Improving a minibinder against a Lactococcus Thoeris anti-defense 2-like protein

The target is a Thoeris anti-defense 2-like domain-containing protein from Lactococcus, and the sequence used here may be one domain of it. Its binding site combines hydrophobic side chains on strands with loops rich in small and polar residues.

Target sequence: MNIIEATKKAVDENKAIYRKSLPHIKFVPTNSKNAAFIAFSDDNDRSAGRMWNPMAKDILSNDWEVLN

Starting binder, 81 residues: DLKQEIKDLIAESMKTDSLRIYRAIALHILRLAHAYYPGDKEIKKLKNQGKAVLKNAKSAKEAKKGMRKVHEAILKEIDNN

Predicted starting complex, target first:
């Protein structure tokens, strides 16, 4: 699923998204300009609550999934 | 306006039943408040208090209960800046 499709579904369901190729980090979509997408990790809280700074390859990827 | 953005993020955080999603949003709120007022000792204290609440919570419901007073105090302290 591309990032647009994944983001729409996650917003509708109050869920997070992740890339299959980077499964340990998740992103919470928000409409806040000072939050945008909020990152969190499976294995530590150090990255939790940081605003995501995507690379272009992340935006263009088709391996996005909604976290269940 | 920072106060309004924090209110909106708090409201957004209440929509999830996931402890991990709630914790991510709540940690961001604490960091956002501290980043805007880095010299405010009360905001720093509230950030540390909020982190402890989130670390110890076993569910989203428990985390939401523990964070209610932290969020109220942050919004009140922002009015002093």
């Amino acid at each position: 699923m591309n990032i647009i499709e994944a983001t729409k579904k996650a917003v509708d369901e109050n869920k997070a998204i992740y890339r299959k190729s980077l499964p340990h980090i998740k992103f919470v979509p928000t409409n806040s300009k000072n939050a945008a997408f909020i990152a969190f990790s499976d294995d530590n809280d150090r990255s939790a609550g940081r605003m995501w700074n995507p690379m272009a390859k992340d935006i263009l990827s088709n391996d996005w999934e909604v976290l269940n | 306006d920072l106060k309004q953005e924090i209110k909106d993020l708090i409201a957004e955080s209440m929509k999830t039943d996931s402890l991990r999603i709630y914790r991510a949003i709540a940690l961001h709120i604490l960091r956002l408040a501290h980043a805007y007022y880095p010299g405010d000792k009360e905001i720093k204290k509230l950030k540390n208090q909020g982190k402890a609440v989130l670390k110890n919570a076993k569910s989203a419901k428990e985390a939401k209960k523990g964070m209610r007073k932290v969020h109220e105090a942050i919004l009140k302290e922002i009015d002093n800046n």

All structures and outcomes here are computed, so each change in binding is a prediction rather than a measurement.

At the start, the binder's second helix lays Arg20, Ile21, Ala24 and Ile25 across the target's strand residues Val28, Ile38 and Phe40, while Leu27, His28, Arg31 and Leu32 of the same helix meet the loops. From the first helix, Glu5 and Leu9 reach the target loop carrying Ser32 and Asn34. Each round mutates the parent, the best binder so far, and is compared with it.

Round 1 changes lysine 15 to arginine and isoleucine 21 to valine, and predicted affinity holds level. Either side chain at binder position 15 only grazes the target's Asn14. Valine, one carbon smaller than isoleucine, keeps the target's Lys15 and Val28 but gives up Ala16 and Phe40. New contacts may compensate, including a hydrogen bond from binder Thr16 to the backbone of target Asn14. The parent stays.

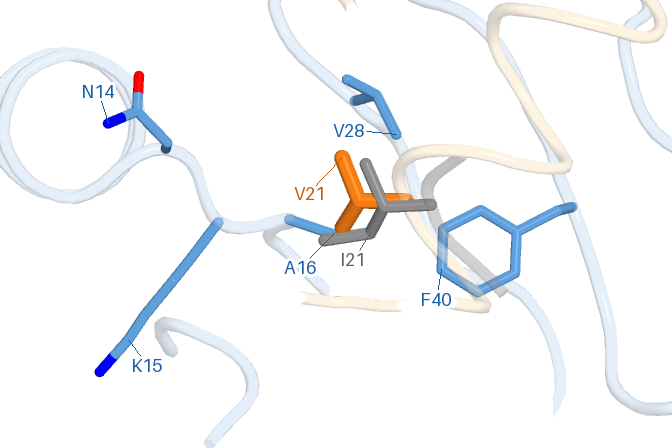
Isoleucine 21 to valine, with the old side chain gray, the new one orange, and target residues including Lys15, Ala16, Val28 and Phe40 blue. Throughout, dashed lines are the polar contacts of just the one model drawn; the text counts only contacts that most of the models share.

Round 2 pairs leucine 9 to alanine with isoleucine 21 to valine, leaving predicted affinity about the same. Alanine loses the contact with target Ser32, and valine again covers less surface. Meanwhile, binder Lys15 and Thr16 gain hydrogen bonds to target Asn14, perhaps balancing the lost packing. Neither mutation is kept.

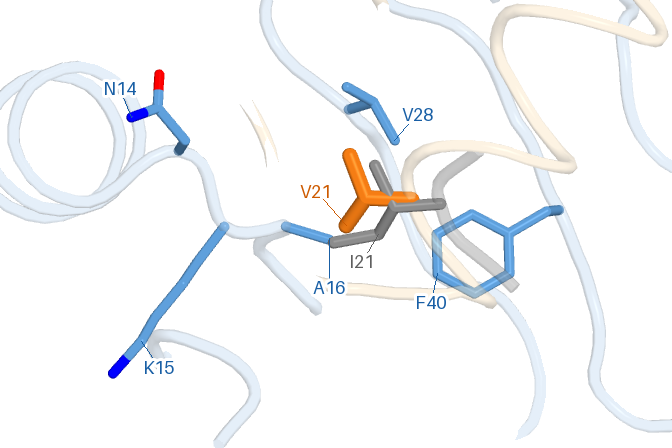
Isoleucine 21 to valine beside the target's Asn14, Lys15, Ala16, Val28 and Phe40.

In round 3, glutamate 5 to lysine and arginine 23 to lysine bring no real change in predicted affinity. Lys5 still rests against target Asn34 but lacks glutamate's hydrogen bonds to Ser32 and Asn34. On the second helix, Lys23 forms a salt bridge with target Asp45, so one polar interaction may be making up for others. The starting design remains the parent.

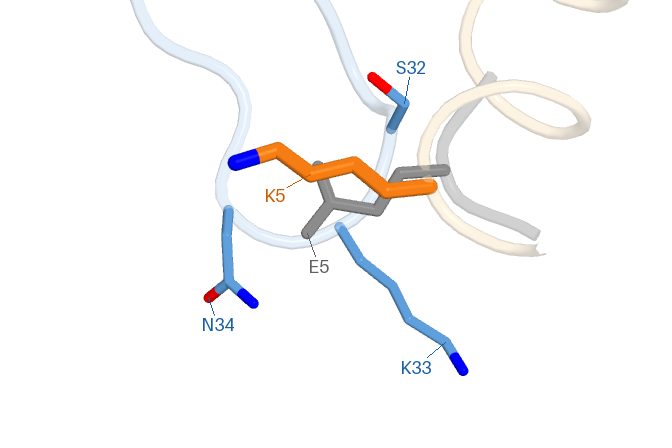
Glutamate 5 to lysine beside the target's Ser32, Lys33 and Asn34.

Round 4 changes histidine 28 to methionine, and predicted affinity rises. Histidine hydrogen-bonds to the target backbone at Asn34 and Gly49 and lies against Ala35, Ile38 and Gly49. Methionine gives up those bonds, keeps the packing and extends it to target Arg50 and Met51. Binder Leu9 also gains contact with target Thr30 and Ala35. A flexible, nonpolar chain probably fills this space better than a rigid ring, enough to outweigh the hydrogen bonds. Met28 is carried forward.

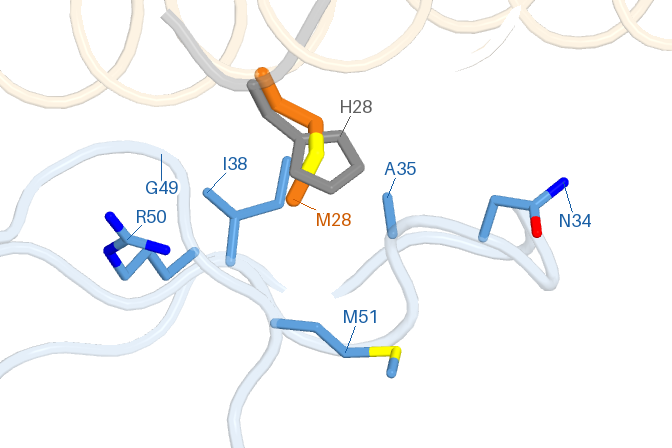
Histidine 28 to methionine among the target's Asn34, Ala35, Ile38, Gly49, Arg50 and Met51.

Round 5 combines isoleucine 25 to tyrosine with methionine 28 to tyrosine, for a predicted loss. Tyr25 keeps the target's Val28 and Ile38 and adds Thr30. Tyr28 hydrogen-bonds to the backbone of target Ala35 but no longer reaches Arg50 or Met51. That missing packing is a plausible cause, though either tyrosine could contribute, and both are dropped.

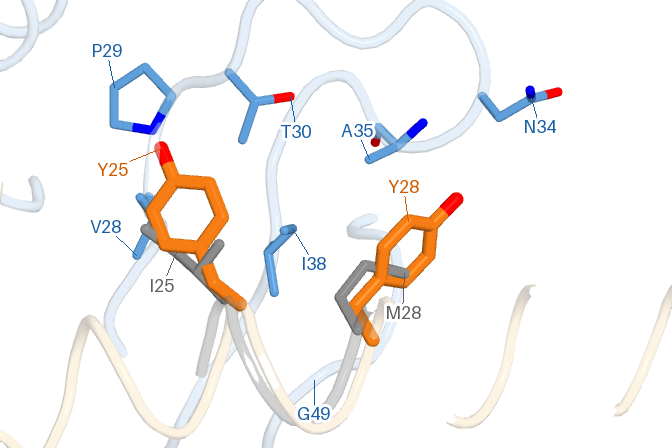
Isoleucine 25 to tyrosine and methionine 28 to tyrosine near the target's Val28, Thr30, Ala35 and Ile38.

With arginine 20 to serine and methionine 28 to tyrosine in round 6, predicted affinity falls. Ser20 still touches target Phe40, but loses both arginine's salt bridge to Asp42 and its closeness to the like-charged Lys26. Tyr28 again misses the target's Arg50 and Met51. The repetition casts suspicion on the ring without isolating it, and the parent stands.

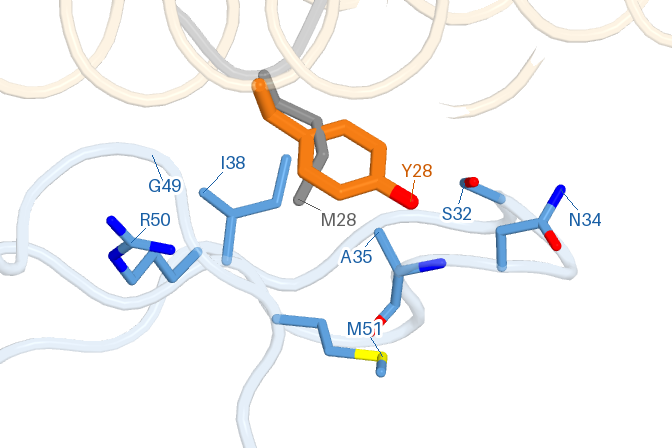
Methionine 28 to tyrosine with the target's Ala35, Ile38, Gly49, Arg50 and Met51.

Round 7, alanine 73 to glycine, leaves predicted affinity essentially unchanged. The position is on the binder's fourth helix, and neither residue makes lasting contact with the target. Glycine generally destabilizes helices, but no cost is evident here. The mutation is not kept.

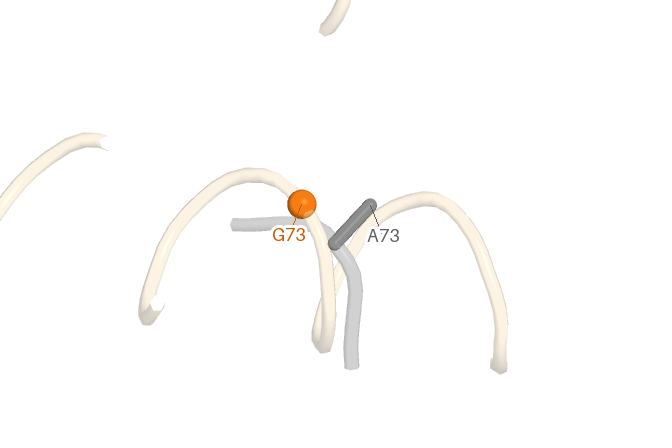
Alanine 73 to glycine, with no target residue near enough to show.

Round 8 makes glutamate 5 to isoleucine and leucine 9 to isoleucine, and the result is a predicted loss. The nonpolar Ile5 side chain cannot hydrogen-bond to target Ser32 and Asn34. Ile9, which branches nearer the backbone than leucine, keeps target Ala35 but loses Thr30 and Ser32. The binder shifts on the target, and a new hydrogen bond from its Asp8 to target Asn34 apparently cannot cover the cost. The parent is retained.

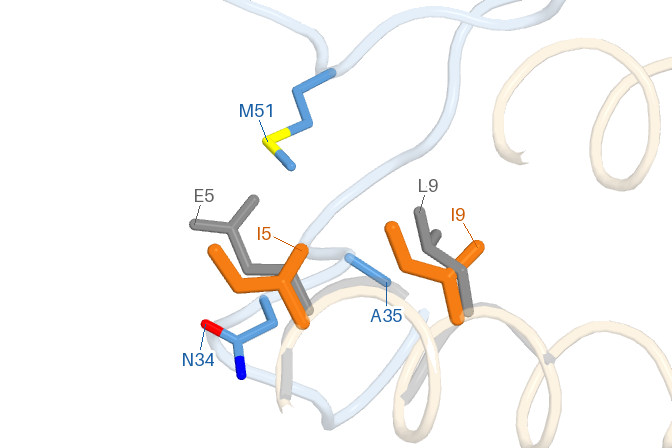
Glutamate 5 to isoleucine and leucine 9 to isoleucine near target Asn34, Ala35 and Met51, with the old binder overlaid on the new pose.

In round 9, arginine 20 to glutamine and isoleucine 21 to valine give a predicted gain. Neutral Gln20 stays against target Phe40, giving up the salt bridge to Asp42 but also removing a positive charge near Lys26. Val21 touches target Lys15 and Val28, and binder Lys15 and Thr16 gain hydrogen bonds to target Asn14. Relief of repulsion may help, since valine brings no gain in rounds 1 and 2, but those rounds differ in parent and partner mutations. Both mutations enter the new parent.

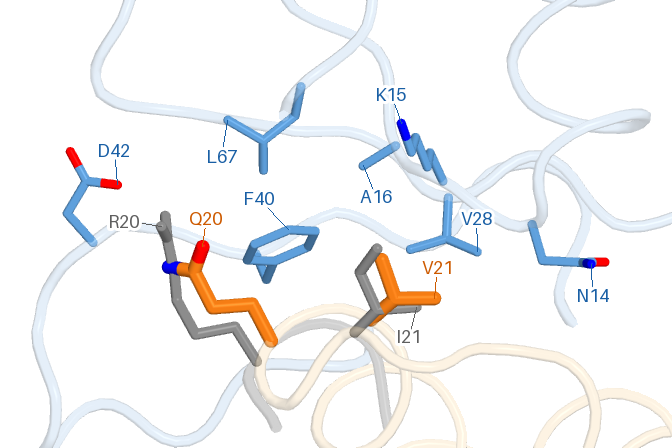
Arginine 20 to glutamine and isoleucine 21 to valine near the target's Asn14, Lys15, Val28, Phe40 and Asp42.

Round 10 changes glutamine 20 to isoleucine and arginine 31 to tyrosine. Predicted affinity falls sharply. Ile20 touches target Phe40 as glutamine does, while Tyr31 trades arginine's hydrogen bond to the backbone of target Gly49 for contact with Ala48. A stiff ring may suit this loop less than a long polar chain, but these modest changes do not fully explain so large a drop. Both mutations are discarded.

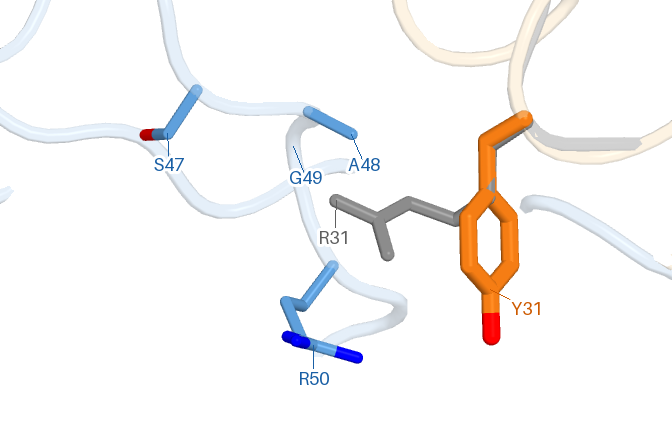
Arginine 31 to tyrosine beside the target's Ser47, Ala48, Gly49 and Arg50.

Round 11, glutamate 5 to tyrosine, produces a large predicted loss. In the parent, Glu5 hydrogen-bonds to target Ser32, Asn34 and the backbone of Lys33. With tyrosine, the binder cannot be placed reliably, so its new contacts are unknown. A bulky ring probably fits this polar loop poorly, and Glu5 stays.

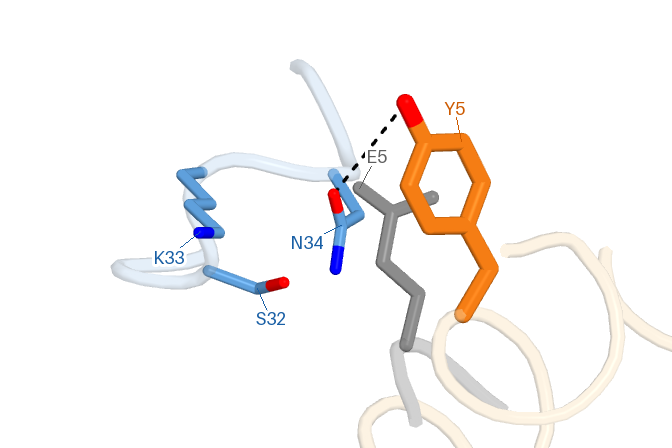
Glutamate 5 to tyrosine with the target's Ser32, Lys33 and Asn34.

Round 12 tries glutamate 5 to histidine with lysine 15 to asparagine, and predicted affinity falls steeply. The parent uses these positions to hold the target's Ser32 to Asn34 loop and its Asn14. The variant has no trustworthy bound arrangement to inspect. Another ring at position 5 is a likely cause, though Asn15 may contribute, and neither is kept.

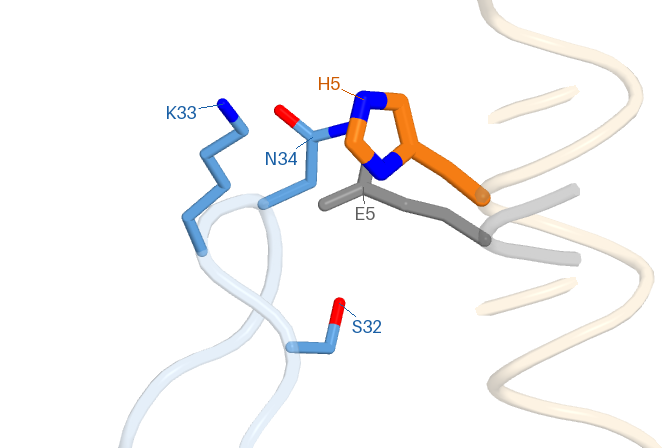
Glutamate 5 to histidine near the target's Ser32, Lys33 and Asn34.

Threonine 16 to asparagine and leucine 27 to proline, in round 13, bring a large predicted loss. In the parent, the loop residue Thr16 hydrogen-bonds to target Asn14, and Leu27 leans on target Ala48. How the variant sits is uncertain. Proline lacks the backbone hydrogen a helix needs and may distort the second helix, although its effect is not isolated. The parent is unchanged.

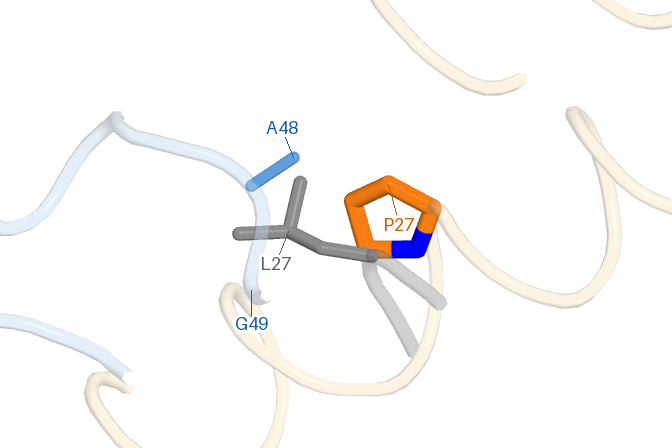
Leucine 27 to proline beside the target's Ala48 and Gly49.

Round 14 changes leucine 27 to phenylalanine, with predicted affinity about level. The ring keeps target Ala48 and spreads onto Arg46 and Ser47. There is evidently room for it, but extra contact with this largely polar stretch seems to add little. Leu27 remains.

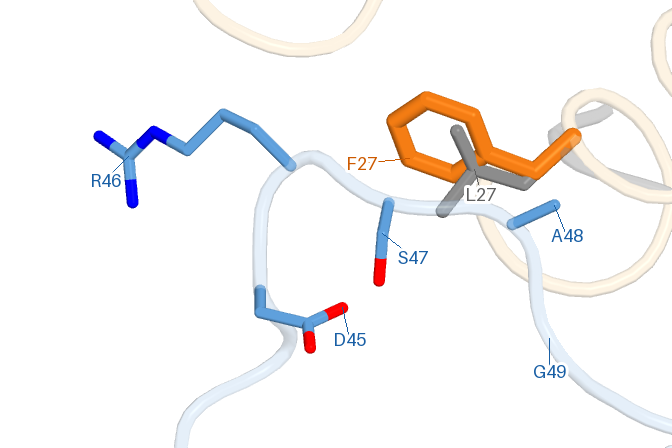
Leucine 27 to phenylalanine beside target residues Asp45 through Gly49.

Round 15 combines glutamate 12 to glutamine with lysine 45 to arginine, and predicted affinity rises sharply. Glu12, on the first helix, has no persistent target contact in the parent. Gln12 hydrogen-bonds to the backbone of target Pro29 and lies against Thr30. Its amide can donate a hydrogen bond to a backbone carbonyl, which a charged glutamate cannot. Position 45, on the third helix, makes no stable contact before or after, so glutamine is the likelier cause, though untested alone. Both mutations are carried forward.

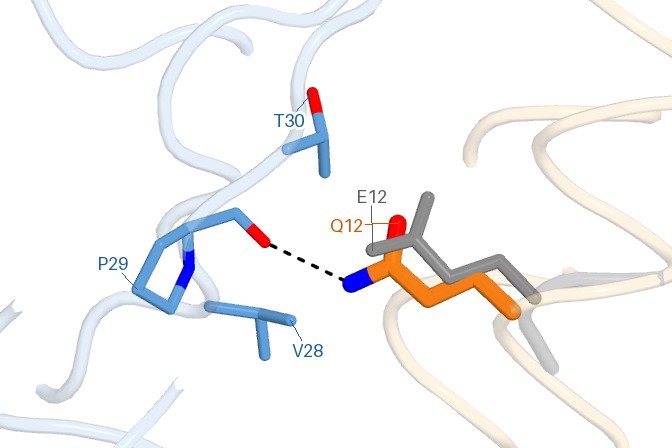
Glutamate 12 to glutamine beside the target's Val28, Pro29 and Thr30.

In round 16, glutamate 5 to tryptophan causes a large predicted loss. Tryptophan keeps a hydrogen bond to target Ser32 and touches Asn34 and Ala35, but the hydrogen bonds to Asn34 disappear. Binder Leu9 also loses target Thr30 and Ala35, and binder Ile25 loses target Ile38, suggesting that the large ring disturbs packing beyond its own position. The parent keeps Glu5.

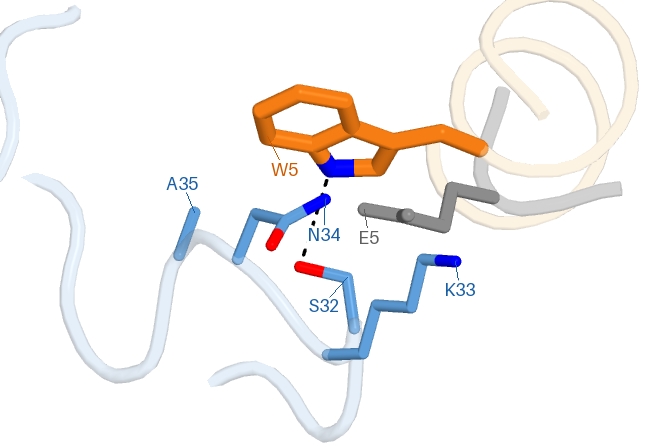
Glutamate 5 to tryptophan with the target's Ser32, Lys33, Asn34 and Ala35.

Round 17 changes methionine 28 to phenylalanine, and predicted affinity falls. Phe28 contacts target Asn34, Ala35, Ile38 and Gly49 but, like histidine and tyrosine, misses Arg50 and Met51. Binder Leu9 and Ile25 also lose some packing. Since phenylalanine is nonpolar too, this single mutation suggests that methionine's advantage lies in its shape and flexibility. Met28 stays.

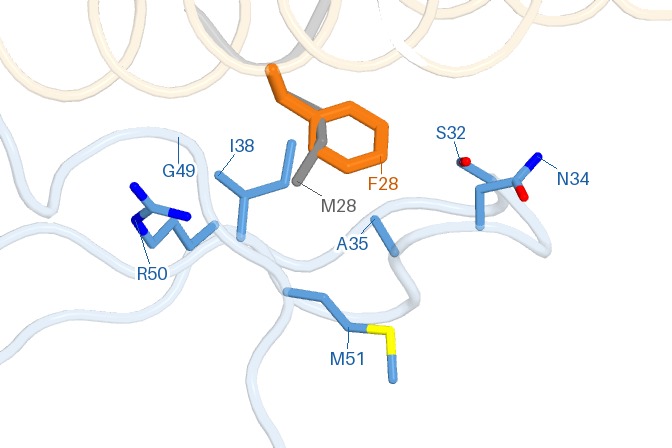
Methionine 28 to phenylalanine among the target's Asn34, Ala35, Ile38, Gly49, Arg50 and Met51.

Round 18 pairs arginine 23 to serine with arginine 31 to tryptophan, for a predicted loss. The short Ser23 no longer reaches target Asn44. Trp31 touches target Gly49 instead of Arg50, removing a close approach of like charges along with the packing there. The lost contacts may outweigh any electrostatic relief, and both arginines are retained.

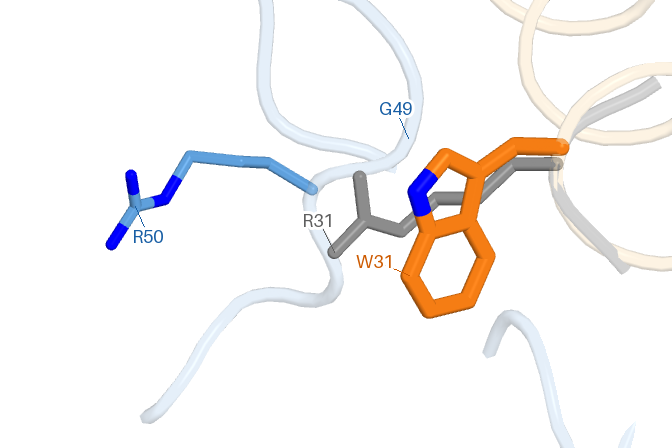
Arginine 31 to tryptophan beside the target's Gly49 and Arg50.

With arginine 23 to glutamine and leucine 32 to tyrosine in round 19, predicted affinity falls a long way. Gln23 loses contact with target Asn44. Tyr32 lies against target Asn34 as leucine does, but binder Tyr36 loses its hydrogen bond to that residue, and binder Glu5 loses its bond to the Asn34 backbone. The larger ring may crowd this polar network, though the two mutations are not separated. Neither is adopted.

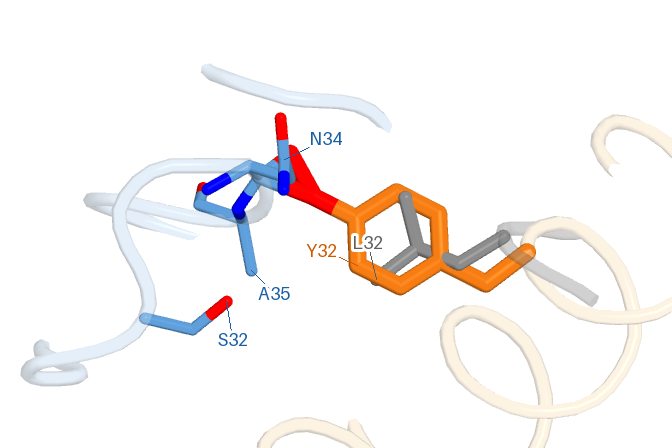
Leucine 32 to tyrosine near the target's Ser32, Asn34 and Ala35.

The best design overall comes from round 15, with predicted affinity far above that of the start. It carries glutamate 12 to glutamine, arginine 20 to glutamine, isoleucine 21 to valine, histidine 28 to methionine and lysine 45 to arginine, and its interface is modelled with confidence.

Final binder: DLKQEIKDLIAQSMKTDSLQVYRAIALMILRLAHAYYPGDKEIKRLKNQGKAVLKNAKSAKEAKKGMRKVHEAILKEIDNN

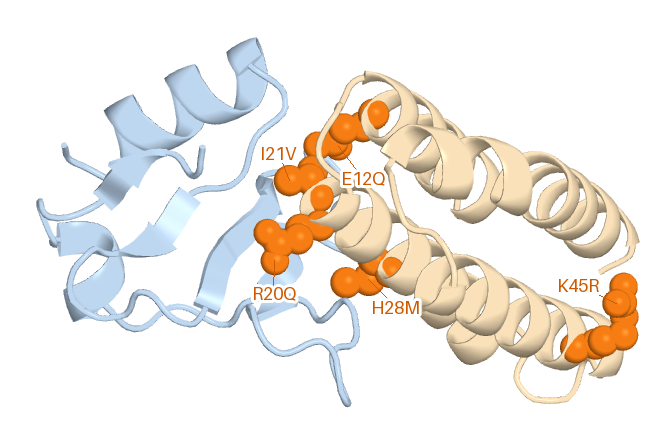
The whole final complex, with the target pale blue, the binder pale orange and side chains that differ from the start as orange spheres.

The predictions favor a binder that covers the target's strands with one helix and hydrogen-bonds beside them with another. On the second helix, they prefer flexible, nonpolar methionine at position 28, reaching from target Ala35 and Ile38 to Arg50 and Met51. Binder Val21, Ala24 and Ile25 supply compact nonpolar cover for target Val28, Ile38 and Phe40, and neutral Gln20 is favored together with Val21. On the first helix, the favored set is glutamate at 5 for target Ser32 and Asn34, leucine at 9 for packing, and glutamine at 12 as a donor to the backbone of target Pro29.

The clearest things to avoid are aromatic rings at binder positions 5 and 28, although flexible lysine at 5 is tolerated in one pairing. Rings at 31 and 32 and proline at 27 are also disfavored, on the weaker evidence of paired mutations. Against this target, predicted affinity appears to depend more on fitting the loops and preserving neighboring contacts than on adding bulk.